The target was the ribonuclease P protein component from a Chloroflexota bacterium.

Target sequence: MLPKRHRLTRSQDFTRARRFGRSSGSTLIALYLLPVRSSDIRIGFSVSKKIGKATIRNRVKRRMREAVRCHLPKLKPGQDLVFIARPAAAQASYGDLAEAIAHLLRRRGALVERMERAPNA

Starting binder: MKELYKKLRKEIKELKKEKKKHGYKPNVHLGRIIFDGEPWLRVAIRISKKFLRKNKKVRKIIKKIRKLAKEIAKKEGIGFIFVVALYSD

All structures and binding outcomes here were computed, and none was measured experimentally.

## Mutant 1: N27L, I81T, S88A

Giving the binder N27L, I81T and S88A resulted in a predicted loss of binding. Binder Ile81 had rested against target Leu72 and Pro73, while Asn27 only grazed the target and Ser88 made no lasting contact. The smaller, more polar threonine may have covered that hydrophobic patch poorly, but the mutant could not be placed reliably, and no mutation was tested alone.

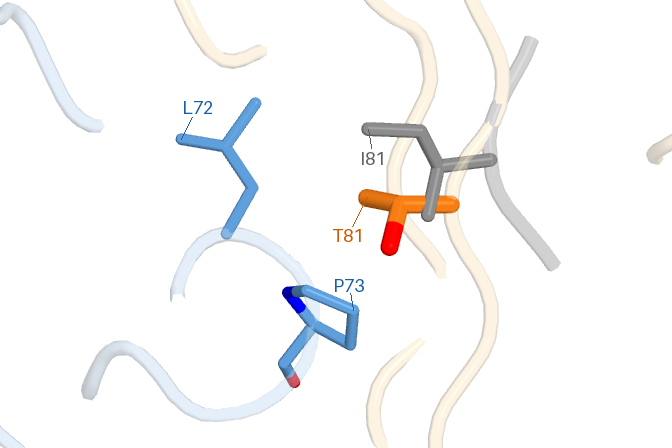
I81T beside target Leu72 and Pro73, with the old side chain gray, the new one orange and target residues blue. Here and below, any dashes link polar atoms that lie close in one sampled model; the text counts only contacts that most of the models share.

## Mutant 2: D36K, Y87K, S88A

The modelled interface after D36K, Y87K and S88A was plausibly far less stable. Binder Asp36 had formed salt bridges with target Lys61 and Arg65, and binder Tyr87 had lain against target Met115 and Glu116. No dependable pose emerged. Putting a lysine beside positive target residues was a likely cause, though losing the aromatic ring could also have mattered.

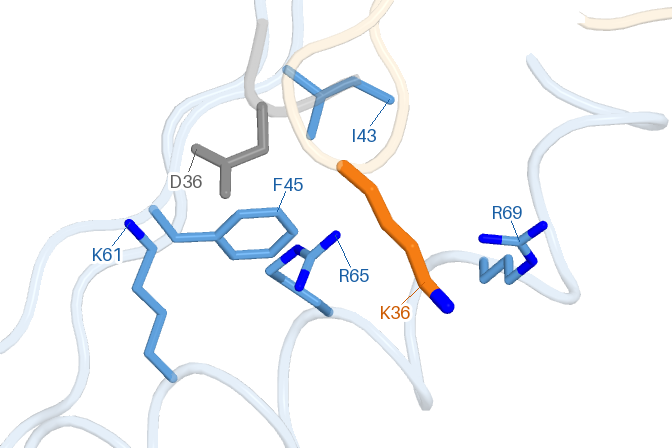
D36K overlaid on the earlier pose, near target Phe45, Lys61 and Arg65.

## Mutant 3: H29R, R42E, Y87W

In terms of predicted binding, H29R with R42E and Y87W was a large step backward. Binder His29 had touched target Pro77, and binder Arg42 had hydrogen-bonded to the backbone of target Leu72, Pro73 and Leu75. Glutamate cannot donate such bonds to carbonyls, and tryptophan added bulk near target Met115. Without a credible pose, the blame could not be divided.

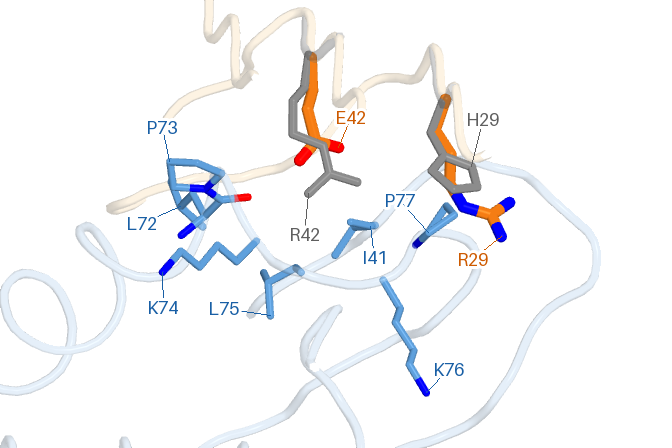
R42E and H29R overlaid on the earlier pose, near target Leu72, Pro73, Leu75 and Pro77.

## Mutant 4: D36L, V83L

With D36L and V83L in place, computed binding was far weaker than for the running best, still the starting design. Leucine removed the charge that had paired binder Asp36 with target Lys61 and Arg65, and V83L enlarged a side chain touching target Pro73. The mutant's placement was uncertain. Another setback on replacing Asp36 suggested that its charge mattered, although it was never changed alone.

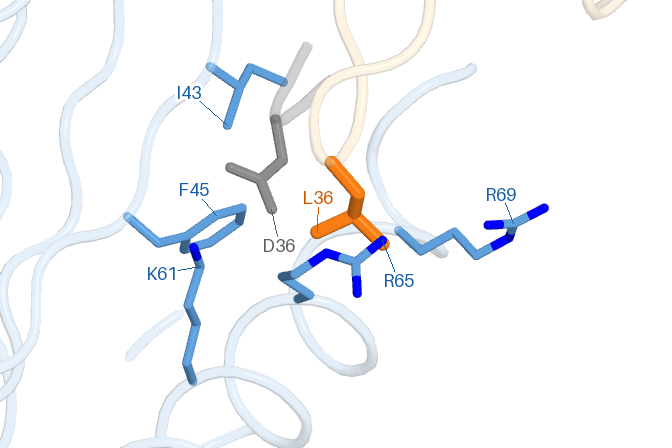
D36L overlaid on the earlier pose, near target Phe45, Lys61 and Arg65.

## Mutant 5: I34Y

With I34Y in place, predicted binding rose. Binder Ile34, in the first strand, had made backbone hydrogen bonds with target Ile41 and Ile43 and leaned on target Arg42. Tyrosine kept all of this and also reached target His6 and Asp40, so its long, polar-tipped ring seemed better suited to that polar surface.

The pose shifted too. Binder Val84 paired with target Ala118 and binder Arg66 bonded to the backbone of target Ala121, while binder Arg46 left target Val112. This mutant became the running best.

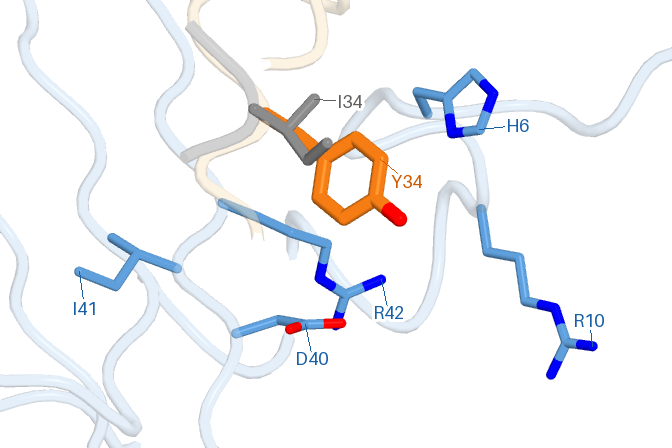
I34Y among target His6, Asp40, Ile41 and Arg42.

## Mutant 6: R42F

Introducing R42F resulted in a large predicted loss of binding. In the binder's second strand, phenylalanine exchanged the hydrogen bonds to the backbone of target Leu72, Pro73 and Leu75 for nonpolar contact with target Ile41 and Pro77. Binder Arg66 also lost its bond to target Ala121. In this sequence background, the new packing apparently did not repay the lost polar contacts.

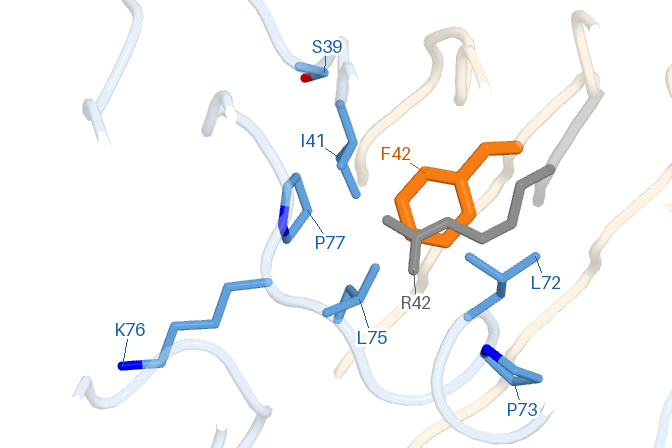
R42F near target Ile41, Leu72, Pro73, Leu75 and Pro77.

## Mutant 7: I33L, A44Y

After I33L and A44Y, the modelled interface was plausibly more stable. Binder Leu33 met target Ile41 and Leu72 just as isoleucine had. Binder Ala44 had made no regular contact, whereas Tyr44 reached target Pro77 and Val112. Filling that space was an attractive explanation, but the mutations were not separated.

Elsewhere, binder His29 gained a hydrogen bond to target Ser39 and binder Arg42 settled against target Ile41, while binder Tyr34 and Arg66 let go of target Asp40 and Ala121, respectively. Both mutations were carried forward.

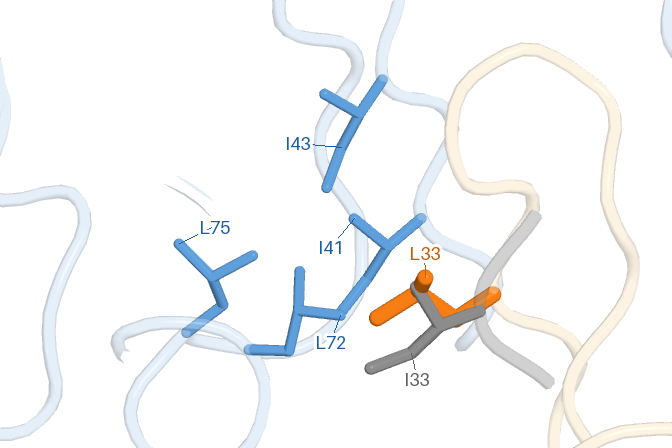
I33L beside target Ile41, Ile43, Leu72 and Leu75.

## Mutant 8: H29K

For predicted binding, H29K was a step backward from the running best. Binder His29 had hydrogen-bonded to target Ser39 and nestled against both it and target Pro77. Lysine kept only the packing with the serine. The compact ring probably bridged this spot better than a flexible chain did with no other change to help it.

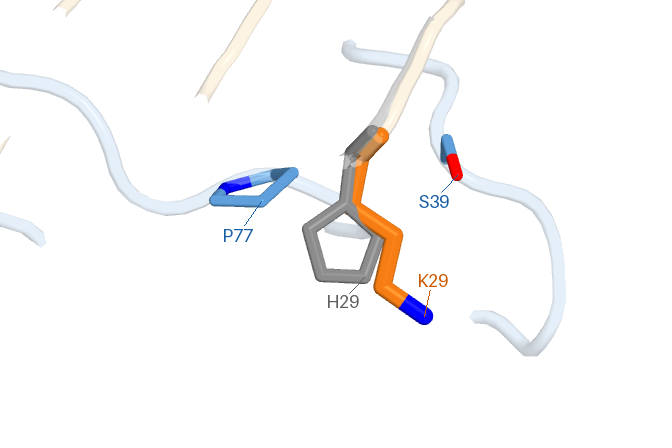
H29K beside target Ser39 and Pro77.

## Mutant 9: L33F, Y34F

With L33F and Y34F, binding was expected to be far weaker than for the running best. Binder Leu33 had fitted against target Ile41 and Leu72, and binder Tyr34 had lain on target Arg42. A ring at position 33 may have crowded the paired strands, or the tyrosine hydroxyl may have been missed. There was no trustworthy pose to decide between these ideas.

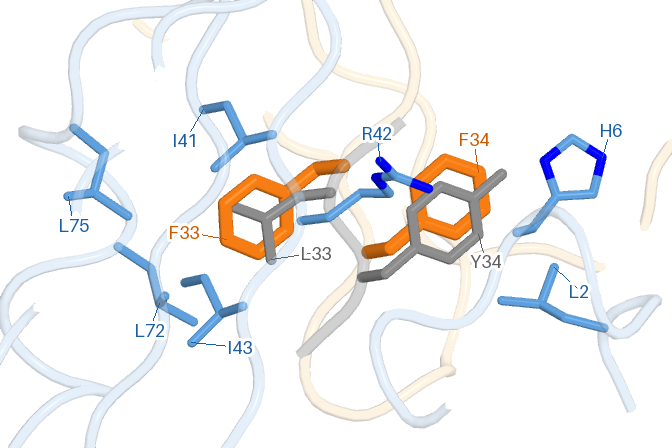
Y34F and L33F near target His6, Ile41, Arg42 and Leu72.

## Mutant 10: P39I, R42F, R66Y

With P39I, R42F and R66Y in place, computed binding rose. Binder Phe42 gave up the arginine's bonds to the target backbone and sat against target Ser39, Ile41 and Pro77. Binder positions 39 and 66 had no persistent target contact before or after. Target Arg69 gained a salt bridge with binder Glu38 and lost contact with binder Trp40, and binder Tyr34 regained target Asp40.

R42F had done badly alone, so context evidently mattered. Binder Tyr44, now also on target Pro77, may have made a better neighbor for the ring, or removing the proline may have regularized the second strand. Neither idea was isolated, and all three mutations were kept.

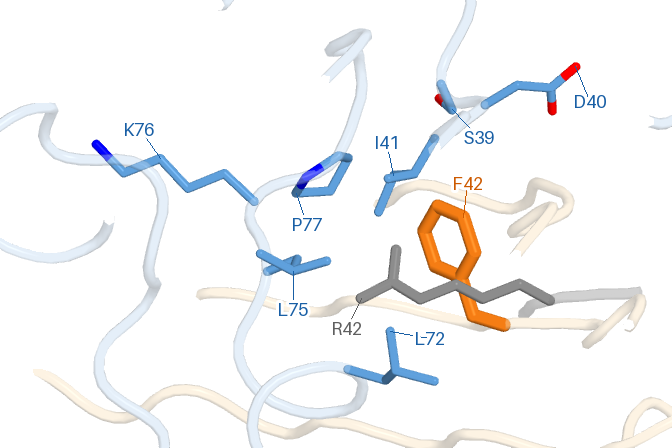
R42F near target Ser39, Ile41 and Pro77.

## Mutant 11: E14K

Adding E14K produced essentially no change in predicted binding. Position 14, in the binder's first helix, stayed clear of the target with either residue, which probably explained why reversing its charge mattered so little. The mutation was not kept.

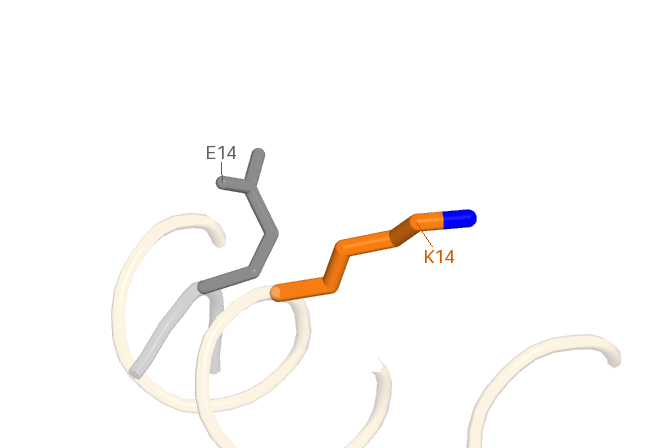
E14K, with no target residue close enough to be drawn.

## Mutant 12: H29K, V83T

The computed interface after H29K and V83T was plausibly as stable as before. Binder Lys29 touched target Pro77 but lost the histidine's contacts with target Ser39. Binder Val83 had only brushed target Pro73, whereas threonine hydrogen-bonded to that residue's backbone and met target Met115. Binder Tyr34 also picked up target Leu2. These gains may have offset the cost seen earlier for H29K, but neither mutation was retained.

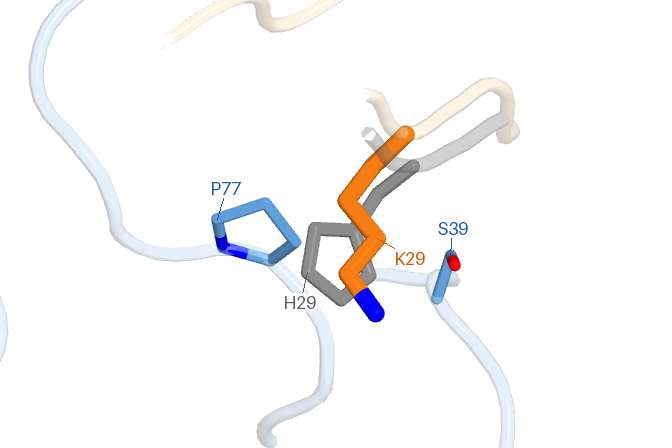
H29K near target Ser39 and Pro77.

## Mutant 13: G31T, F35Y

In predicted binding, G31T with F35Y was a major step backward. Binder Phe35 had been surrounded by target Ile43, Phe45, Arg65, Val68, Arg69 and Leu72, a largely hydrophobic pocket where a hydroxyl could be costly to bury. Binder Gly31 had skimmed target Ser39 and Asp40, perhaps leaving little room for threonine. The mutant found no convincing pose, and either mutation could have been responsible.

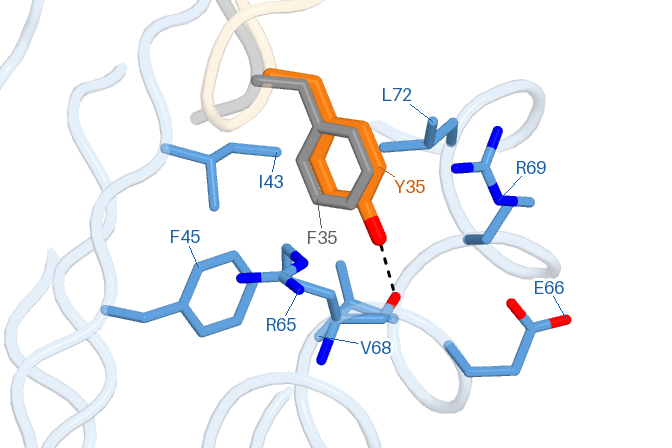
F35Y among target Ile43, Phe45, Arg65, Val68, Arg69 and Leu72.

## Mutant 14: K63R

With K63R, modelled binding was about the same as for the running best. The swap preserved a positive charge in the binder's third helix, where neither side chain engaged the target steadily. It was not carried forward.

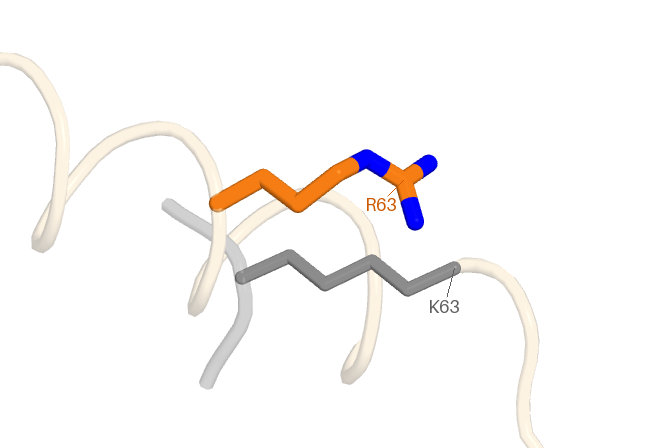
K63R, with no target residue near enough to show.

## Mutant 15: F80L

With F80L in place, predicted binding fell. Neither residue at this position in the binder's third strand held a target contact. Binder Phe82 and Val83 gained contacts with target Ala118 and Met115, respectively, while binder Phe42 lost target Ser39. These shifts did not clearly explain the result, though the ring may have supported the binder's own fold.

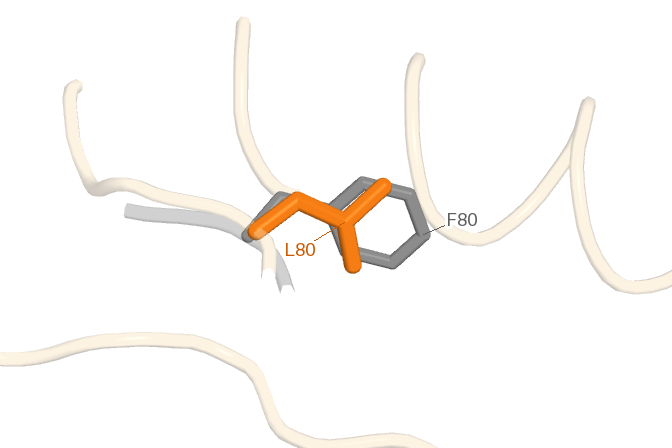
F80L, with no target residue within drawing range.

## Mutant 16: R32Y

Taking on R32Y left the binder with a predicted loss of binding. Like arginine, binder Tyr32 used its backbone to hydrogen-bond with target Asp40 and Ile41, and it added contact with target Leu2. The contacts therefore did not account for the decline, although losing a positive charge near target Asp40 was one possibility.

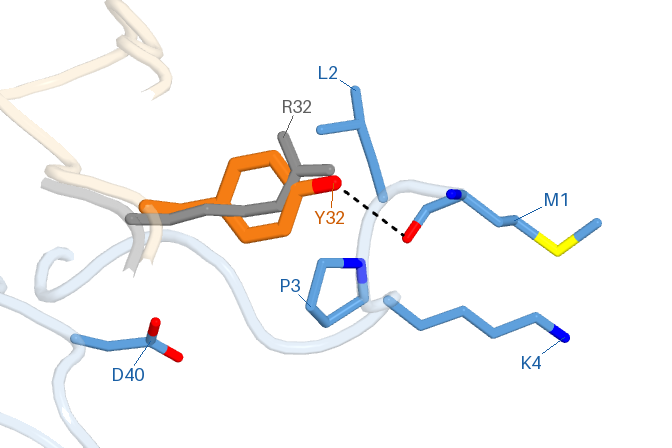
R32Y near target Met1, Leu2 and Asp40.

## The overall best

Mutant 10 was the overall best, carrying I33L, I34Y, P39I, R42F, A44Y and R66Y. Its interface was modelled with confidence, and its predicted binding was far better than the starting design's.

Final binder: MKELYKKLRKEIKELKKEKKKHGYKPNVHLGRLYFDGEIWLFVYIRISKKFLRKNKKVRKIIKKIYKLAKEIAKKEGIGFIFVVALYSD

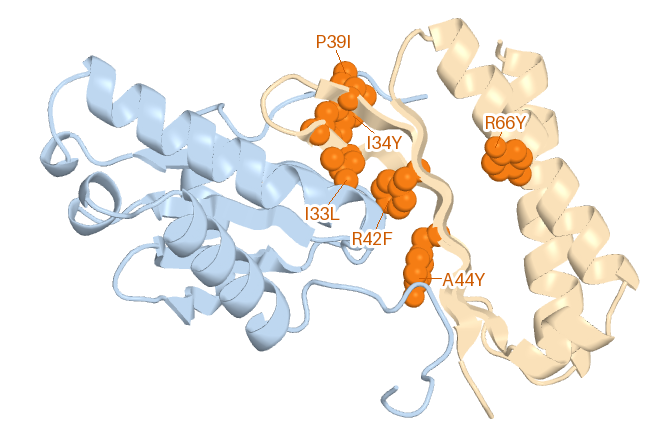
The final complex, with the target pale blue, the binder pale orange and side chains that differ from the start as orange spheres.

## What the predictions favored

The predictions favored a binder strand paired through positions 32 and 34 with the backbone of target Ile41 and Ile43. Along it, the best design had histidine at 29, arginine at 32, leucine at 33, tyrosine at 34 over a polar surface, and phenylalanine at 35 in the hydrophobic pocket. Acidic binder residues at 36 and 38 met target Lys61, Arg65 and Arg69. Binder rings at 42 and 44 covered target Pro77, though Phe42 was favored only alongside other mutations, and binder Ile81 covered target Leu72 and Pro73.

On their own, H29K, R32Y and F80L were changes to avoid. Removing the acid at binder position 36, enlarging 31 or 33, and adding polarity at 35 or 81 also looked unfavorable for predicted binding, but that evidence came only from combined mutations.